Student: The target is a bacterial antibiotic biosynthesis monooxygenase: MAFALIARWVARDGEQEAVLAALGALAEPSRAEPGCLQWEAHRDLDDHRAFVLYERYRDREAYEAHLASAHFERYARGDALDRLERRERQMLEPLGL

The starting antibody Fv, numbered sequentially along each chain, is: VH: EVQLVQSGAEVKKPGASVKVSCKASGYTFTKYHLHWVRQAPGQGLEWIGYINPVSGRTTYRRKFQGRVTMTADTSTSTVYMELSSLRSEDTAVYYCARLPSQLQDGIYDSYWGQGTLVTVSS VL: DVQVTQSPSSLSASVGDRVTITCRSSQSLYYSNGKSQLSWYLHKPGKAPQLLIYEASTRASGVPDRFSGSGSGTDFTLTISSLQPEDFATYYCQQNYSRPWTFGQGTKVEIK

Predicted structure:
């Protein structure tokens, strides 16, 4: 079944524009993944250091392929994630409504 | 099987430096931070910092800023921690470890090296 | 920085006793997934620390049922329902909510 998550990336003070740039670099390659059904990034209107991602994948295996991708390694694991003070993920089952 | 194997015990004089290694195996080295934690005699566990092996970026506890340097060699899957300007208070067992964190993937396990005793005495 | 503080610093107990250890955080450790980012470890002299509990209440793989974690937000408890001979050790809480990570000062559980 489809697998979704909400991720919250909170940048360290002064790092938020670099995180935004990395999210920009992640967007098209992530959406191009065969198993990625939806990938959207948002900035929190009340906290400009915080970004909220909605991601939807064909299944759990497709999400693991995303985490193993070259673009995730380069722009997330190797860049943006180092700039965060915290990262939160909530795993979701799409209800299909 | 995940293993973290550390270099052997060291005896140092005050003012010297020590470099401890931690060789990782059984997992994708670049996917996880490696932390260093120490325990001085009669004391609790004290977090020193971590390194991200893919980027080489580090985070150190403020108390160790300026005295600690962590590096990673991805070709050998080995992390090093160097502590300089040693004092007797630095006598401790030093551990490398993977610790739970959502900053990285695979966050619900913990693996520790066997520990390295560093003794600082005159 | 987020600080965590344990109570008590030490306790004496007999095999079969129920033991509780508390950990208090200087701020909420709650993540949006509804789970608090707090871990519990067991540590014996001469051995590496062992993860017991993560996300406040989830037992790590291979950890016996007698170990349980509870609490959320700022107040947390580790419970050992029936103390066994191998459970005499020092226990630590550790927050993994935000860097830098911090450990509690430890609770030594000694044989009475």

Tutor: All the structures and outcomes here are computed predictions, with no experimental test behind them.

Student: The first mutant is heavy-chain L103R + light-chain N33S. The leucine rests against target R86, the asparagine against target Q90. True or false: it binds about as well as the start?

Tutor: False; predicted binding is far worse, so the start stays. No reliable pose emerges, though an arginine beside target R86 may be repelled.

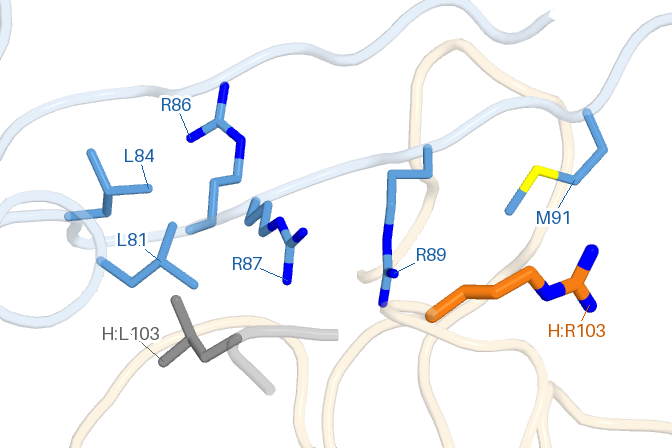
Heavy-chain L103R overlaid on the earlier pose near target R86 and R87, with the old side chain gray, the new one orange and target residues blue. These views use one predicted model apiece and draw its polar contacts as dashes; the discussion ignores those that don't recur across predictions.

Student: In heavy-chain T30S + D105L, the threonine grazes target E73 and R77, while the aspartate touches target L67 and forms salt bridges with R77 and R87. Is binding more or less avid?

Tutor: Less avid, by prediction. The serine grazes target R77, and the leucine keeps L67 but cannot pair with the arginines, probably the main cost.

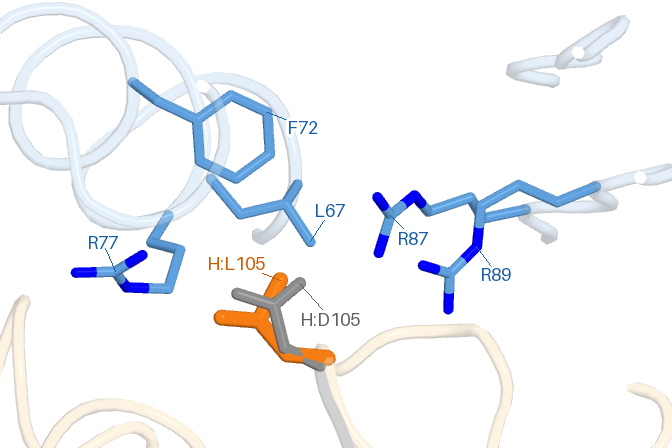
Heavy-chain D105L near target L67, R77 and R87.

Student: How would you classify heavy-chain V54Y + light-chain S32L? The valine touches target E73 and R77; the serine hydrogen-bonds to target E88 through backbone and side chain.

Tutor: Affinity-enhancing, as modelled, making it the best design so far. The tyrosine lies against target E73 and G78. The leucine keeps the backbone bond and leans on target E88. Either larger side chain may help by burying more surface.

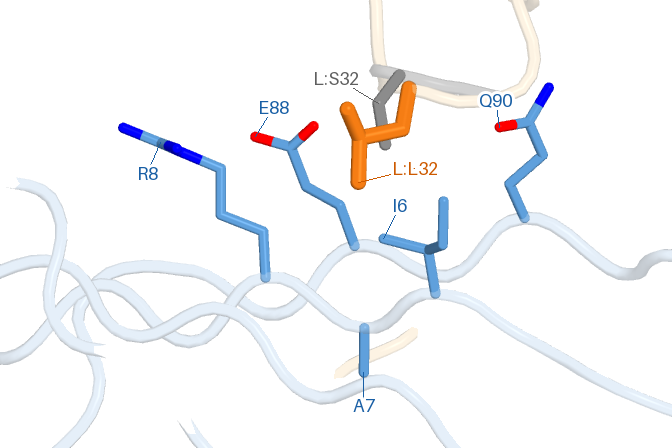
Light-chain S32L near target I6, R8 and E88.

Student: On that background, is heavy-chain L103F + light-chain Y31S + L32S favourable? Heavy-chain L103 touches target R86, the tyrosine spans target R86 to E88, and light-chain L32 touches E88.

Tutor: Favourable, by prediction, and all three carry forward. The phenylalanine covers target L84 through R87, its backbone bonding to R87. Light-chain S31 only brushes target E88, while light-chain S32 keeps the backbone bond. The ring's broad contact plausibly outweighs the lost packing, though its effect is not isolated.

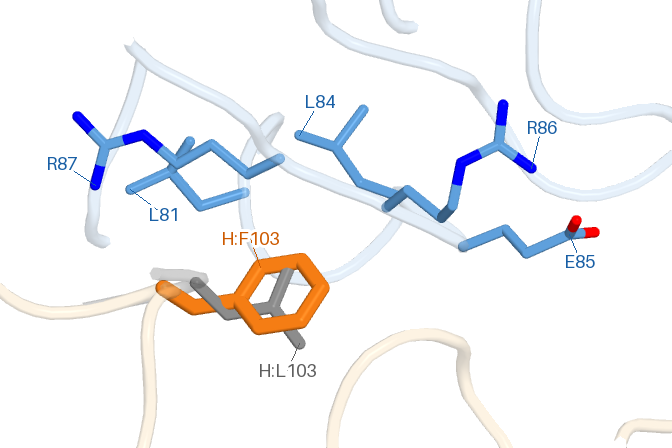
Heavy-chain L103F beside target L84 through R87.

Student: Quick question: does heavy-chain Q102P + light-chain S32L bind better? The glutamine's backbone bonds to target R89, the serine's to target E88.

Tutor: Yes, predicted binding rises, and this becomes the best design so far. The proline only skims target R87 and R89, while light-chain L32 and S31 both settle against target E88. That packing may help, or proline may usefully stiffen its loop.

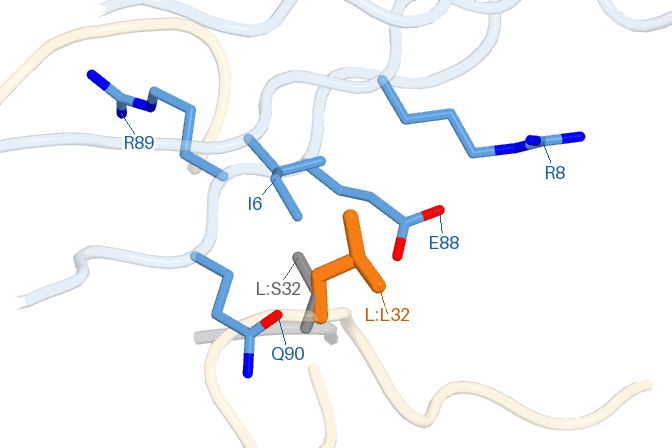
Light-chain S32L near target E88, R89 and Q90.

Student: In heavy-chain Q104T + light-chain Y97F, the glutamine grazes target R87 and R89; the tyrosine touches target R86 and E88, hydrogen-bonding to the latter. True or false: binding stays about equal?

Tutor: True, as computed, so neither is kept. The threonine stays peripheral, and the phenylalanine retains the packing without the hydrogen bond, suggesting the hydroxyl is dispensable.

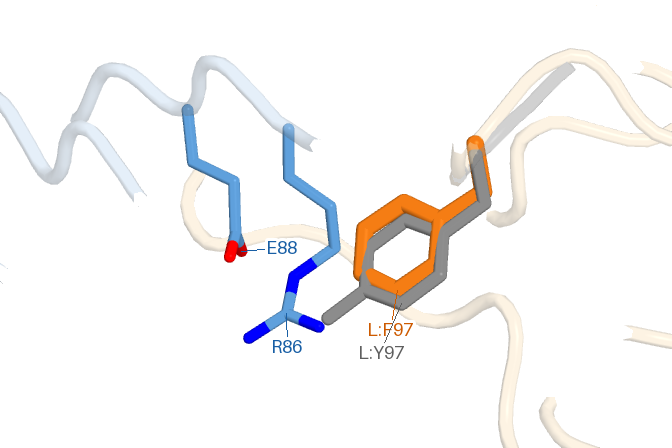
Light-chain Y97F beside target R86 and E88.

Student: Take heavy-chain Y54F + F103W + light-chain S31A. The tyrosine touches target E73 and G78, the phenylalanine covers target L84 through R87, and the serine now hydrogen-bonds to target E88. More or less avid?

Tutor: Less avid, the prediction suggests. Both new rings keep those contacts, but the alanine cannot make the serine's bond, and heavy-chain D105 loses its salt bridge to target R87. Either loss could matter.

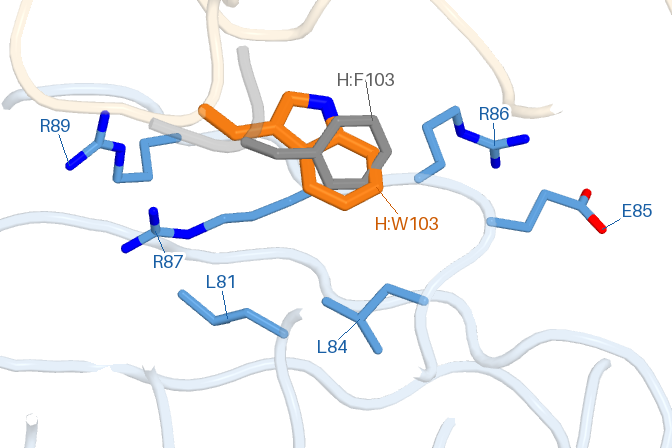
Heavy-chain F103W beside target L84 through R87.

Student: How does light-chain N33W + Y97W classify? The asparagine bonds backbone to backbone with target R89; the tyrosine touches target R86 and E88.

Tutor: Affinity-reducing, as modelled. Light-chain W33 reaches target I6, R8 and E88, and its backbone bond moves to Q90. Light-chain W97 holds target R86 but loses E88. The bulky rings may shift the binder, since several heavy-chain contacts with target G78 and D82 also change.

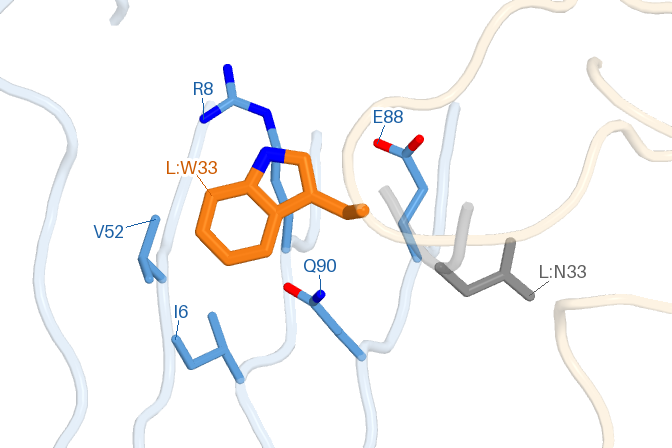
Light-chain N33W near target I6, R8, E88 and Q90, with the old binder overlaid on the new pose.

Student: Is heavy-chain N52E + light-chain Y30K favourable? The asparagine hydrogen-bonds to target D82 and the backbone of R77; the tyrosine hardly reaches target E88.

Tutor: Strongly unfavourable, by prediction. The glutamate loses both bonds and puts negative charge beside target D82, the likely cause, as the lysine remains marginal.

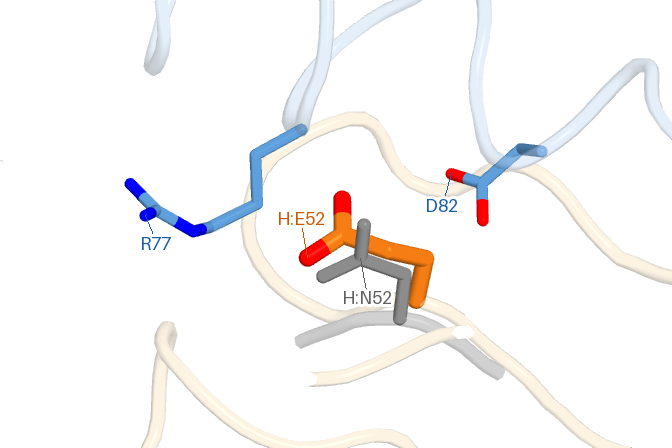
Heavy-chain N52E beside target R77 and D82.

Student: Does heavy-chain N52K + light-chain S31D improve binding? It replaces that same asparagine and the serine bonded to target E88.

Tutor: No, computed binding is far worse. The lysine keeps the bond to target R77 and forms a salt bridge with D82, but heavy-chain Y54 and S55 lose their packing on the target helix, perhaps because lysine is too long. The aspartate may also repel target E88.

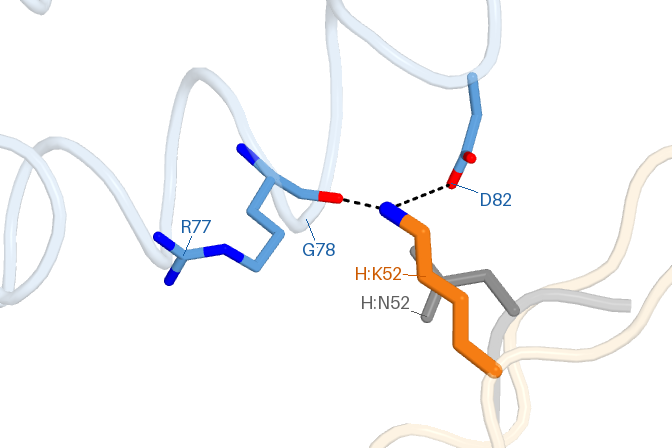
Heavy-chain N52K near target R77, G78 and D82.

Student: Light-chain S31H + R99F changes that serine again, plus an arginine that sits near target R12 and bonds to the backbones of target L81, L84 and E85. True or false: binding is about equal?

Tutor: False; it is predicted to be worse. The histidine touches target E88 and bonds to the backbone of R87. The phenylalanine holds target E85 but loses the bonds to L81 and L84, which probably hurts.

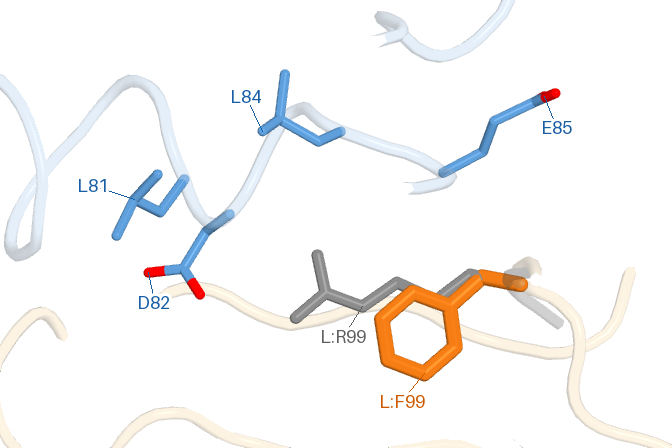
Light-chain R99F near target L81, L84 and E85.

Student: Consider heavy-chain R57K + light-chain L32S + S98R. The arginine pairs with target D79, touches D82 and bonds to the G78 backbone. The leucine touches target E88, the serine target R86. More or less avid?

Tutor: Less avid, as modelled. The lysine loses target G78 and D79, and light-chain S32 gives up packing. The new arginine pairs with target E85 but approaches positively charged target R49 and R86. Any of these could contribute.

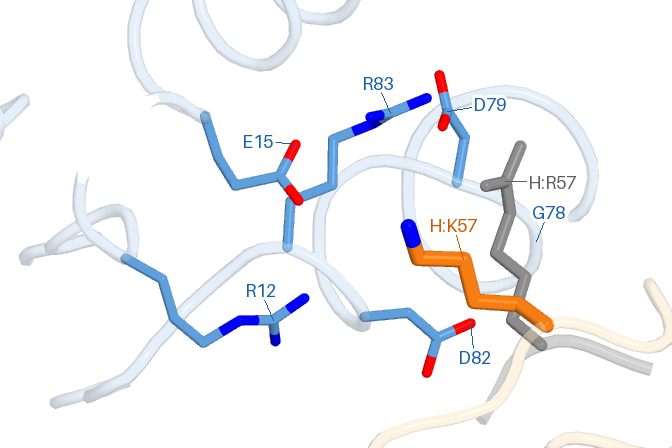
Heavy-chain R57K near target G78, D79, D82 and R83.

Student: How would you classify heavy-chain R57T + light-chain R99G? The first arginine holds target G78, D79 and D82, the second target L81, L84 and E85.

Tutor: Sharply affinity-reducing, by prediction. The threonine touches only target D82, and the glycine keeps just the backbone bond to target E85. Both apparently lack the reach and hydrogen-bond donors of arginine.

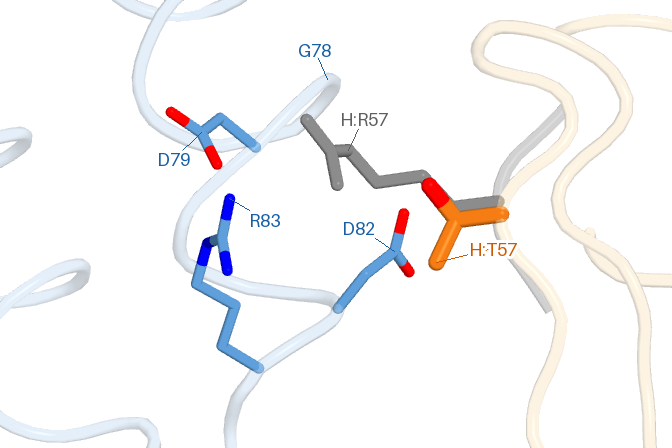
Heavy-chain R57T near target G78, D79 and D82.

Student: Is heavy-chain T59N + light-chain R99K favourable? The threonine bonds to target R12, the arginine to target L81, L84 and E85.

Tutor: It looks neutral in the prediction and is not adopted. The asparagine keeps target R12 and adds a bond to the D82 backbone; the lysine keeps target L84 and E85. Lysine may largely stand in for arginine, or the added bond may offset a loss.

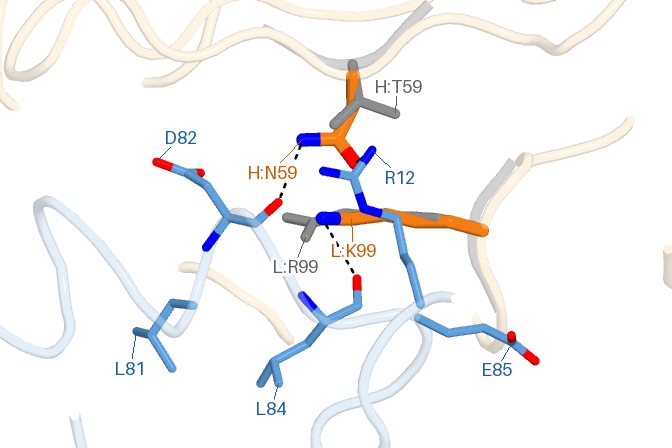
Light-chain R99K and heavy-chain T59N near target R12, D82, L84 and E85.

Student: Does heavy-chain G106D + light-chain Y97L bind better? The glycine has no lasting target contact; the tyrosine touches target R86 and E88.

Tutor: No, expected binding stays about the same, as does the best design so far. The aspartate finds no steady partner, and the leucine touches both target residues, so a ring seems unnecessary.

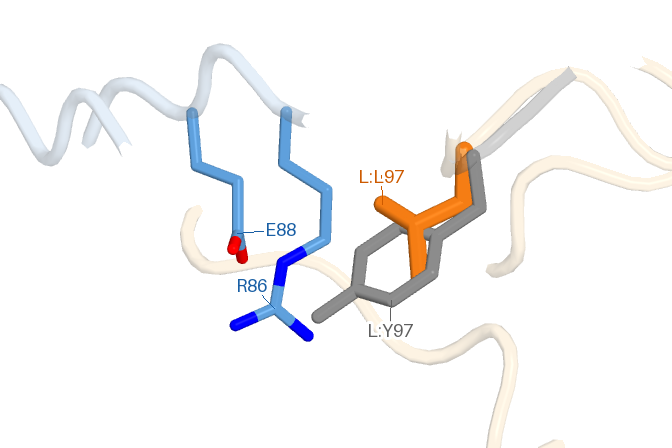
Light-chain Y97L beside target R86 and E88.

Student: In light-chain S31N + N33E + R99H, the serine bonds to target E88, the asparagine to target R89, and the arginine to target L81, L84 and E85. True or false: binding is about equal?

Tutor: False; modelled binding is weaker. The backbone bonds to target R89 and E85 survive, but the new asparagine touches E88 without bonding, and the histidine misses L81 and L84. Those lost bonds may explain it.

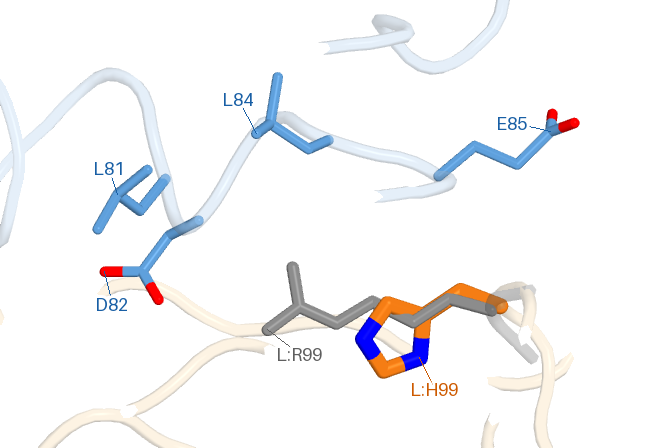
Light-chain R99H near target L81, L84 and E85.

Student: Which design is best overall?

Tutor: The one carrying heavy-chain V54Y + Q102P + L103F and light-chain Y31S + S32L. It has a confidently modelled interface and is predicted to bind far better than the start: VH: EVQLVQSGAEVKKPGASVKVSCKASGYTFTKYHLHWVRQAPGQGLEWIGYINPYSGRTTYRRKFQGRVTMTADTSTSTVYMELSSLRSEDTAVYYCARLPSPFQDGIYDSYWGQGTLVTVSS VL: DVQVTQSPSSLSASVGDRVTITCRSSQSLYSLNGKSQLSWYLHKPGKAPQLLIYEASTRASGVPDRFSGSGSGTDFTLTISSLQPEDFATYYCQQNYSRPWTFGQGTKVEIK

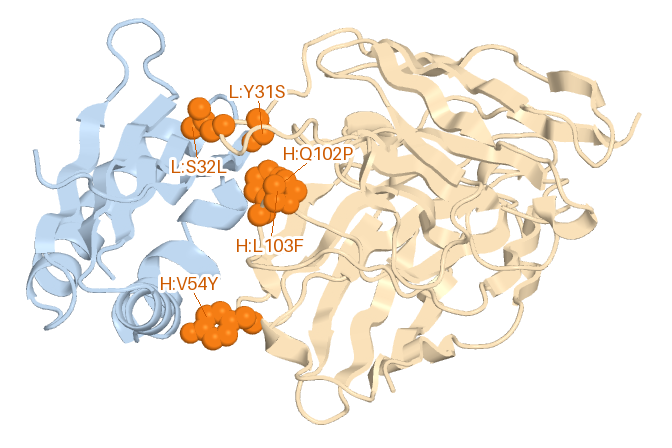
The final complex, with the target pale blue, the binder pale orange and side chains that differ from the start as orange spheres.

Student: What does this target want from a binder?

Tutor: Substitutions come in groups, so individual roles are inferred. Along the target's strand around R86 and E88, the predictions favour phenylalanine at heavy-chain 103, a small hydrogen-bonding serine at light-chain 31 and probably leucine at light-chain 32. Light-chain 97 accepts tyrosine, phenylalanine or leucine.

Against the target's helix, they favour heavy-chain N52 bonding to target D82, heavy-chain Y54 for packing, and heavy-chain R57 reaching target D79. Heavy-chain 105 suits an acid facing the target's arginines, and light-chain 99 a long donor, arginine or perhaps lysine, for the target's backbone.

They disfavour either charge at heavy-chain 52, arginine at heavy-chain 103, an acid at light-chain 31, tryptophans together at light-chain 33 and 97, and short replacements for heavy-chain R57 and light-chain R99.